# Designing a minibinder against a branched-chain amino-acid aminotransferase

How does a small protein grip a surface that is partly oily and partly charged? This site, on a branched-chain amino-acid aminotransferase from Gammaproteobacteria, has strands bearing aromatic and aliphatic side chains, bordered by histidines, lysine and arginines. A binder has to cover the nonpolar parts while accommodating polar groups that would otherwise face water.

The target sequence is: MTTKKADYIWFNGEMVRWEDAKVHVMSHALHYGTSVFEGIRCYDSHKGPVVFRHREHMQRLHDSAKIYRFPVSQSIDELMEACRDVIRKNNLTSAYIRPLISSVMLAWA

The 84-residue starting binder is: NPLRKRRYRVVGGKLMNYEEIADYLRENASDPDEVVAAFEELAESISDDESTEDVEEAILKFKVEHKLDPDPALYDRVDEEDDQ

In silico complex, binder last:
Amino acid sequence: MTTKKADYIWFNGEMVRWEDAKVHVMSHALHYGTSVFEGIRCYDSHKGPVVFRHREHMQRLHDSAKIYRFPVSQSIDELMEACRDVIRKNNLTSAYIRPLISSVMLAWA
Amino acid sequence: NPLRKRRYRVVGGKLMNYEEIADYLRENASDPDEVVAAFEELAESISDDESTEDVEEAILKFKVEHKLDPDPALYDRVDEEDDQ
């Protein structure tokens, strides 16, 4: 399947190139299917890009990670800013953003 | 269709029924007759089992597509500006 790639991914607190956002083959999520995620839509409004129900999605992601006891060092506000940074860094005006948290790492798609 | 049966957040976090939304569109769109007709098409396209969140997102997308201000209760701006 062919998918459109972002140039940059927010990965464990840093913006990295798509090619460099890698997980080890021994990662917990690859072997046990353990991660939490959300799906967030960004729309190209005439006042600039807007993220639909942004705080609610990040709160639910954070709550999901807490239930599974995945460590997350970022606050809701920090996760929201990471999402905005992904949109800005990739020069996007509309997007579907898939934030993901696992026991080994936090990554954005 | 749920837009004709229920109320949804469209402006300022206020729950609005179909006719209130149509009146809002007539008062605020640059081409009111076209936009109200397009909104009727949106309403016909929404499945009866759509969640409230999905309907509110569809309305927000519709407003964005027609250059109307999305309800600030439903979104976050990517660019740095005061939320108003």
């Amino acid at each position: 399947m062919t998918t459109k790639k972002a140039d940059y991914i927010w990965f464990n607190g840093e913006m990295v190139r798509w090619e460099d956002a890698k997980v080890h083959v021994m990662s917990h999520a690859l072997h046990y299917g353990t991660s939490v995620f959300e799906g967030i839509r960004c729309y190209d409004s005439h006042k600039g890009p807007v993220v639909f129900r942004h705080r609610e999605h990040m709160q639910r992601l954070h709550d999901s990670a807490k239930i599974y006891r995945f460590p997350v060092s970022q606050s809701i506000d920090e996760l929201m800013e990471a999402c905005r940074d992904v949109i800005r860094k990739n020069n996007l005006t509309s997007a579907y953003i898939r934030p993901l948290i696992s026991s080994v790492m936090l990554a954005w798609a | 269709n749920p837009l004709r049966k229920r109320r949804y957040r469209v402006v300022g976090g206020k729950l609005m029924n179909y006719e209130e939304i149509a009146d809002y569109l007539r008062e605020n769109a640059s081409d009111p007759d076209e936009v109200v007709a397009a909104f009727e098409e949106l309403a016909e396209s929404i499945s009866d089992d759509e969640s409230t969140e999905d309907v509110e997102e569809a309305i927000l997308k519709f407003k964005v597509e027609h250059k109307l201000d999305p309800d600030p209760a439903l979104y976050d701006r990517v660019d740095e500006e005061d939320d108003q």

All structures here are computed, and every outcome is a prediction from a modelled interface rather than a measurement. Each mutant is built on, and compared with, the parent sequence, meaning the best design so far.

## D69→Y and R77→A

Binder loop residue D69 hydrogen-bonds to target H46 and forms a salt bridge with target K47, which binder strand residue R77 also touches. Do D69→Y and R77→A together damage the interface?

Yes, predicted binding suffers, and the mutant cannot be placed reliably on the target. Losing the salt bridge is a plausible cause, but the two mutations cannot be judged separately here.

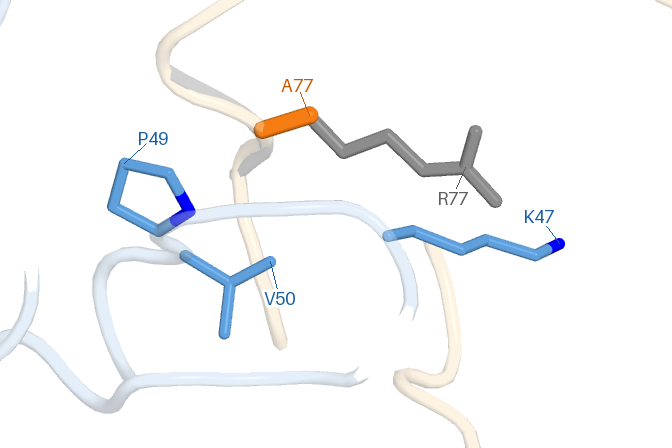
R77→A near target K47, P49 and V50, with the old side chain in gray, the new one in orange and target residues in blue. In every panel, a dashed line is a polar contact in that particular model; only those that persist from model to model count as bonds in the text.

## V64→N

V64, in the binder's third helix, rests against target Y43 and S45. Where does the V64→N mutant land relative to the parent sequence?

On par, in the prediction. Asparagine keeps the S45 contact and hydrogen-bonds to the backbone of target D44. Binder Y75 reaches target Y43 and F52 while several helix contacts lapse, so gains and losses seem to cancel.

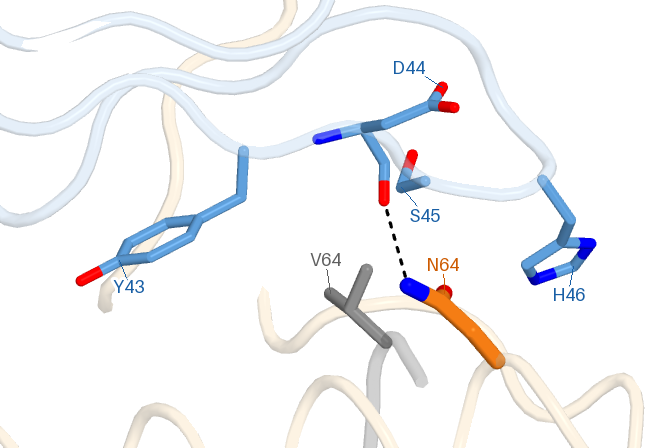
V64→N beside target Y43, D44, S45 and H46.

## L60→A

Binder L60, in the same helix, lies against the rings of target Y43 and F52. Which direction does affinity move with L60→A?

Predicted affinity stays about where it is. Alanine makes no lasting contact, but binder P70 now meets target K47 and V50, and binder Y75 meets Y43. This rearrangement may make up for the missing leucine.

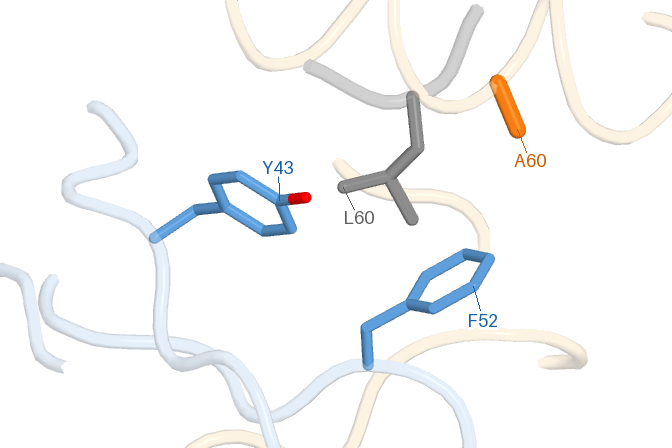
L60→A with target Y43 and F52.

## D76→F

Binder strand residue D76 pairs backbones with target V51, hydrogen-bonds to H54, touches M80 and forms a salt bridge with R84. Does D76→F harm the interface?

Yes, binding is expected to weaken, and no trustworthy bound arrangement emerges. Phenylalanine is bulky and can replace neither polar side-chain interaction, which probably makes it a poor neighbour for histidine and arginine.

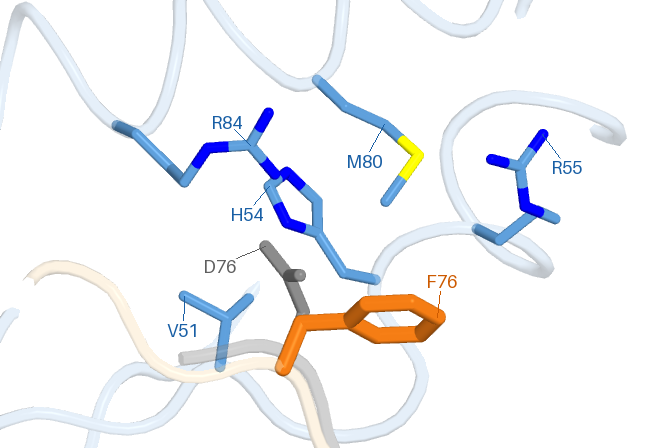
D76→F among target V51, H54, R55, M80 and R84.

## E57→L

From the third helix, binder E57 hydrogen-bonds to target Y43 and lies against both Y43 and F52. How does the E57→L mutant compare with the parent sequence?

It is predicted to fall below it, with its position on the target uncertain. Leucine might seem suited to aromatic neighbours, but it cannot hydrogen-bond to tyrosine, and that bond may help locate the helix.

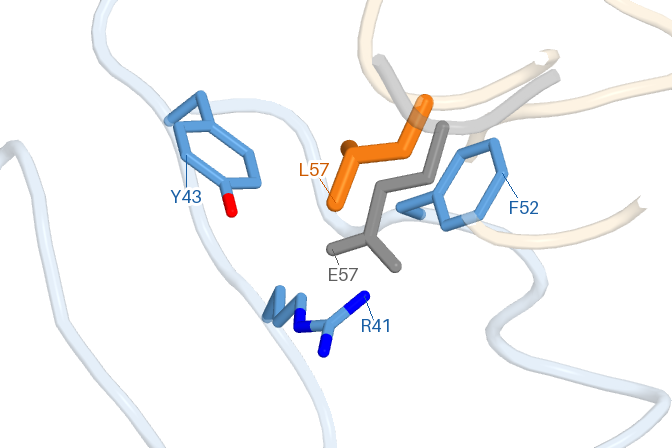
E57→L near target R41, Y43 and F52.

## R77→D

Binder R77 lies against target K47, putting like charges close together. Which way does affinity go with the charge reversal R77→D?

Essentially nowhere, by the model. Aspartate only grazes target P49, V50 and R84, while neighbouring binder D76 loses its hydrogen bond to H54 and salt bridge with R84. Any benefit of added negative charge may be offset by that disturbance.

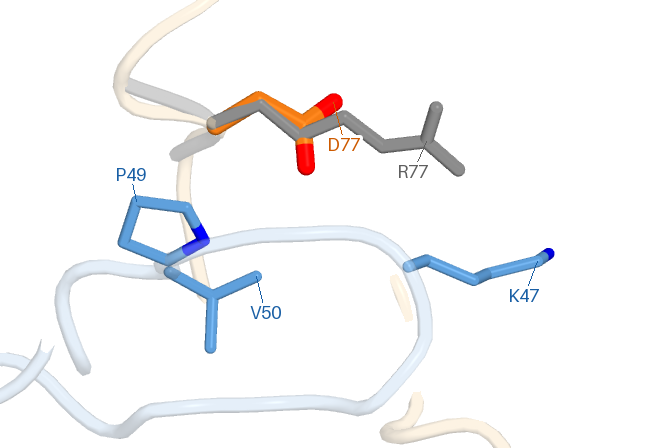
R77→D with target K47, P49 and V50.

## L3→V

Binder L3 sits in a loop near the start of the chain and makes no lasting contact with the target. Does L3→V damage the interface?

No, predicted binding improves greatly, and this mutant becomes the parent sequence. Valine also stays clear of the target. Binder E56 gains contact with target F52, and binder E53 loses its salt bridge with target R53. These small changes do not explain so large a gain.

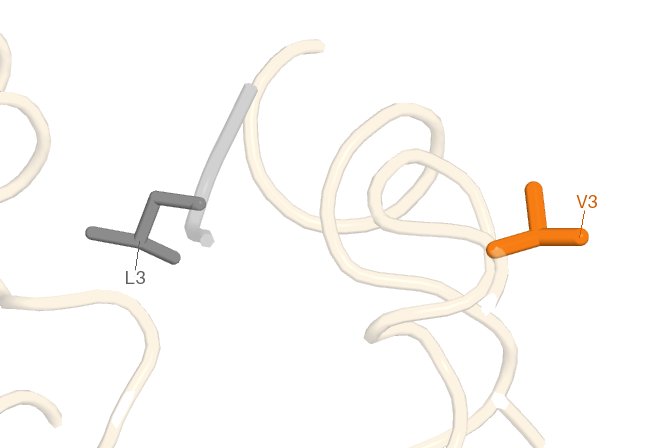
L3→V, with the old binder laid onto the new pose and no target residue close enough to draw.

## L60→F

In the parent sequence, now carrying V3, binder L60 still contacts target Y43 and F52. Where does the L60→F mutant land?

About level, as modelled, so leucine stays. The larger ring keeps both contacts and reaches target V50, but binder E53 and E56 lose touch with F52. The extra coverage may simply be traded against theirs.

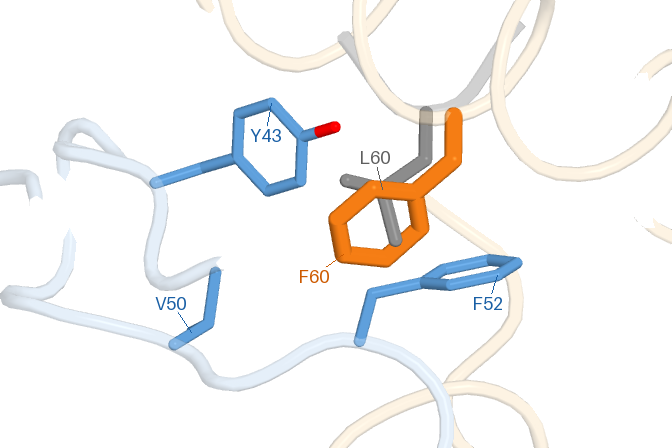
L60→F against target Y43, V50 and F52.

## R9→K and K63→L

Neither R9, in a binder loop, nor K63, in the third helix, keeps up a contact with the target. Which direction does affinity move with R9→K and K63→L together?

Upward, in the prediction, and both mutations are carried forward. Neither new residue engages the target, and binder V64 loses contact with target Y43, so the contacts offer no explanation. An effect on the binder's own fold is possible, but neither mutation can be given the credit.

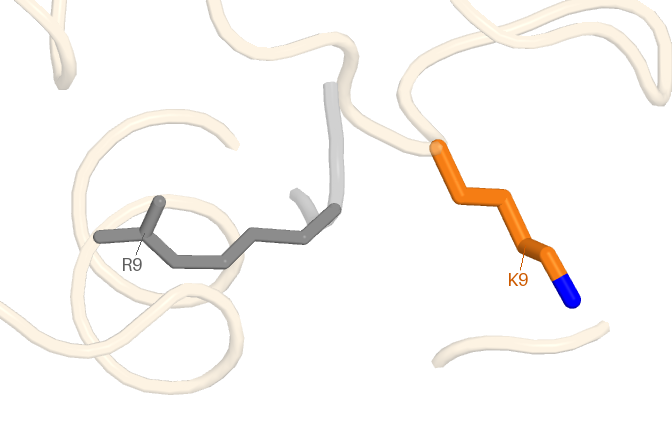
R9→K, with the old binder laid onto the new pose and no target residue near enough to show.

## L60→E and L68→I

Binder L60 covers target Y43 and F52, while binder loop residue L68 just brushes target H46. Do L60→E and L68→I together hurt the interface?

Yes, predicted binding suffers badly, and the model finds no dependable placement. Burying a carboxylate against aromatic rings would strip it of water without supplying an opposite charge. That makes glutamate the likelier culprit, although the isoleucine may contribute.

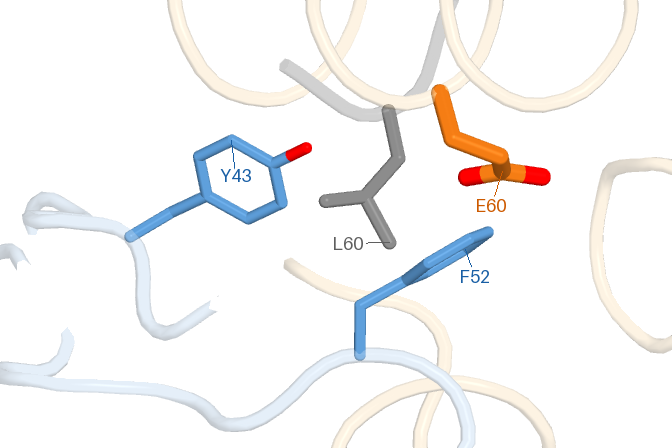
L60→E beside target Y43 and F52.

## L60→F alongside K9 and L63

Binder L60 still sits against target Y43 and F52, but the parent sequence now includes K9 and L63. Where does L60→F land in this setting?

Above the parent sequence, by prediction, and F60 is kept. The ring again spans target Y43, V50 and F52. This time binder E53, while leaving F52, gains a salt bridge with target R60. Broad nonpolar coverage plus that charge pair may account for the gain; a mutation's value can depend on the surrounding sequence.

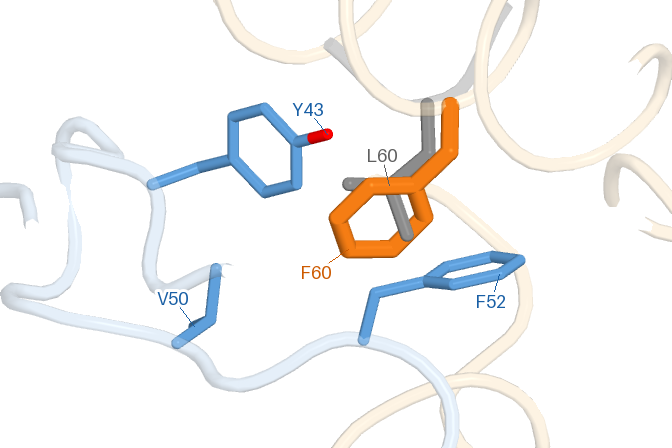
L60→F with target Y43, V50 and F52.

## K61→P

Binder K61, within the third helix, leans on target Y43. Which way does affinity move with K61→P?

Downward, as computed. Proline still touches Y43, but binder E57 loses its hydrogen bond and packing with that tyrosine, and binder E53 loses its salt bridge with target R60. Proline lacks the backbone NH that would bond to the preceding turn, so it probably distorts the helix.

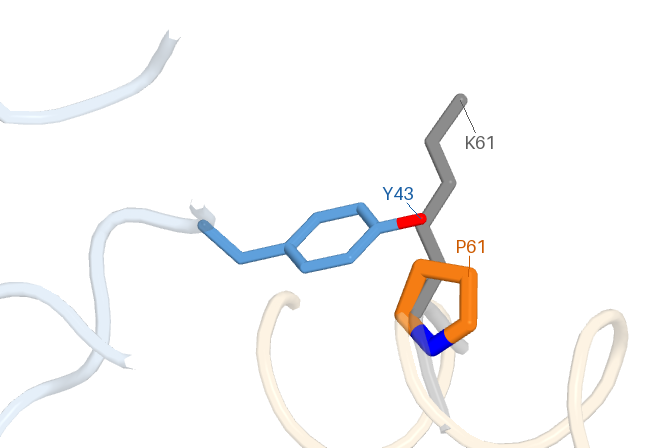
K61→P next to target Y43.

## D69→F

Binder D69 holds the target loop through a hydrogen bond to H46 and a salt bridge with K47. Is D69→F damaging to the interface?

Yes, binding is predicted to decline. Phenylalanine rests against both residues but makes neither polar interaction. Simple contact appears to be a poor substitute for matched charge here, which also fits the earlier mutant containing Y69.

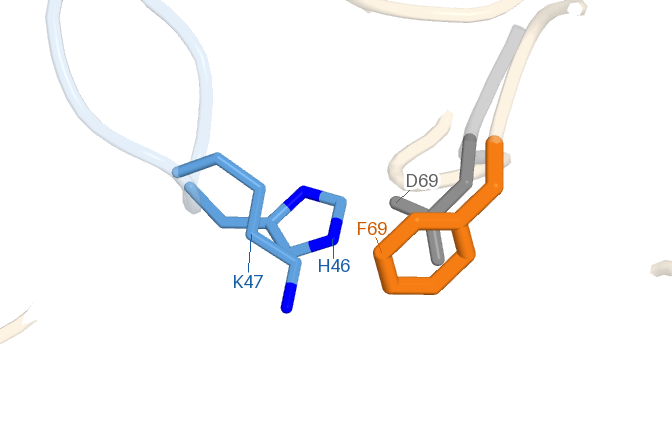
D69→F at target H46 and K47.

## F60→M

Binder F60 spans target Y43, V50 and F52. Where does the F60→M mutant stand against the parent sequence?

Below it, in the model. Methionine keeps V50 and F52 but loses Y43, while binder E53 regains contact with F52. A flexible chain probably covers this patch less well than a flat ring, though the earlier tolerance of alanine shows that size alone does not decide the outcome.

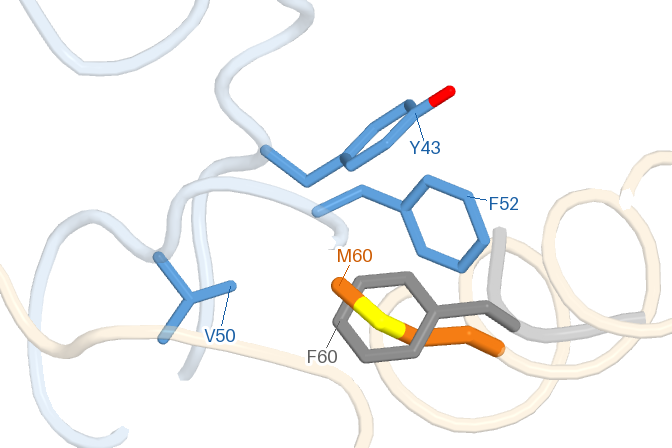
F60→M near target Y43, V50 and F52.

## D76→L

Binder D76 retains its backbone bond to target V51 and its side-chain contacts with H54, M80 and R84. Which direction does affinity take with D76→L?

Predicted affinity falls. Leucine preserves the backbone pairing and touches H54, but the side-chain hydrogen bond, the salt bridge and the M80 contact disappear. Since leucine branches much as aspartate does, the missing carboxylate is the likely reason.

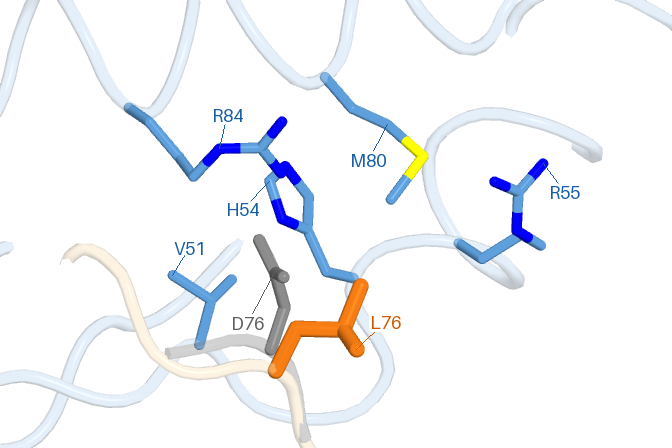
D76→L among target V51, H54, R55, M80 and R84.

## E56→I

Binder E56, in the third helix, forms a salt bridge with target R53. Does E56→I weaken the interface?

No, binding is expected to hold about steady, and the parent sequence is unchanged. Isoleucine settles against target F52, while binder E53 switches its salt bridge from target R60 to R53. The neighbouring glutamate seems able to cover for the lost one.

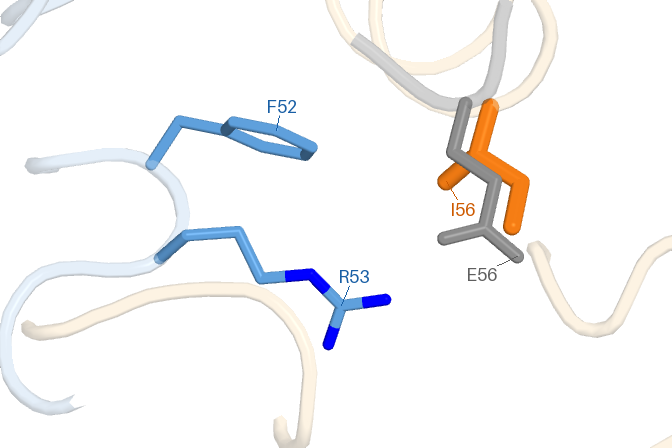
E56→I beside target F52 and R53.

## D76→W

Binder D76 pairs with the backbone of target V51 and directs its side chain toward H54, M80 and R84. Where does the D76→W mutant land?

Below the parent sequence, by prediction. Tryptophan keeps the backbone bond and contacts target H54, R55 and M80, but loses the H54 hydrogen bond and R84 salt bridge. As with phenylalanine and leucine, nonpolar surface apparently cannot replace a small acid.

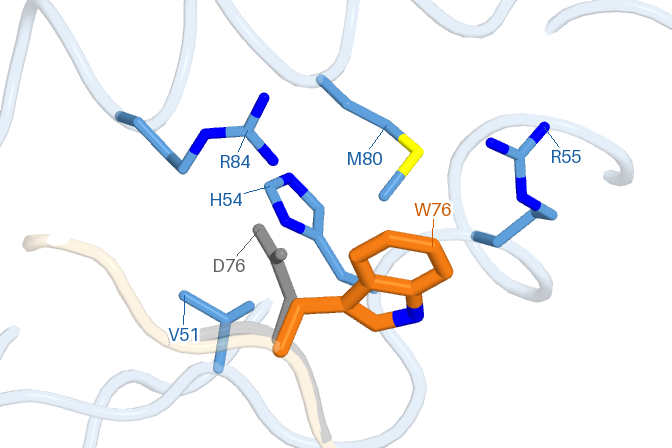
D76→W with target V51, H54, R55, M80 and R84.

## K67→E

Binder loop residue K67 makes only a glancing contact with target H46. Which way does affinity move with K67→E?

Sharply downward, in the prediction. Glutamate has no lasting target contact, the binder shifts position, and binder E57 loses its packing against target Y43. The original contact is too slight to explain this; the charge reversal may unsettle an already acidic binder.

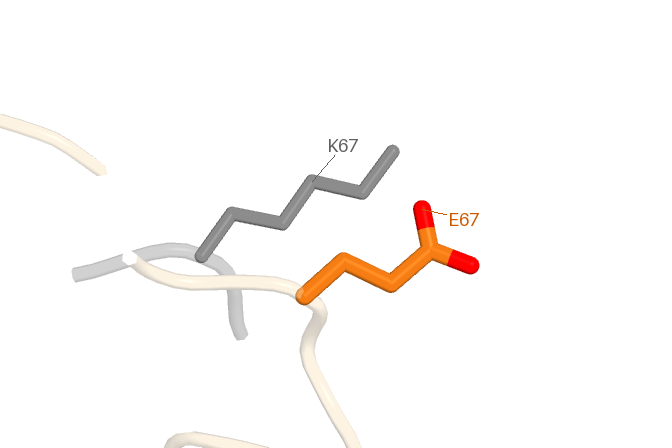
K67→E, with the old binder laid onto the new pose and no target residue close enough to draw.

## What does this target want from a binder?

The best design carries L3→V, R9→K, L60→F and K63→L. It is predicted to bind far better than the starting binder, with a confidently modelled interface.

Its sequence is: NPVRKRRYKVVGGKLMNYEEIADYLRENASDPDEVVAAFEELAESISDDESTEDVEEAIFKFLVEHKLDPDPALYDRVDEEDDQ

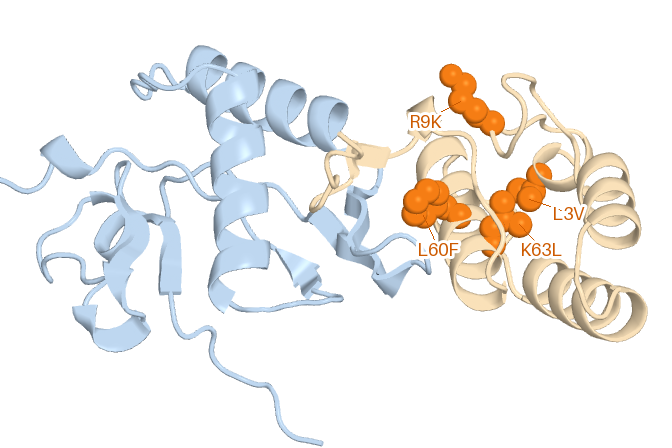
The whole final complex, with the target in pale blue, the binder in pale orange and side chains that differ from the start as orange spheres.

The predictions favor a nonpolar centre flanked by specifically placed acids. In the final background, phenylalanine does best of the residues tried at binder position 60, covering target Y43, V50 and F52. Binder E57 supplies a hydrogen bond to Y43, D69 pairs with target H46 and K47, and D76 with target H54 and R84. Binder L74, D76 and V78 also make backbone bonds to target R53, V51 and P49, respectively.

Binder positions 56, 64 and 77 tolerate the single mutations tried. Away from direct contact, the predictions favor V3 and the K9 and L63 pair, for reasons the interface does not reveal. They argue against nonpolar replacements at 57, 69 and 76, proline at 61, glutamate at 67 and probably a buried charge at 60. Although the site is rich in basic residues, negative charge appears to help only where it has a suitable partner.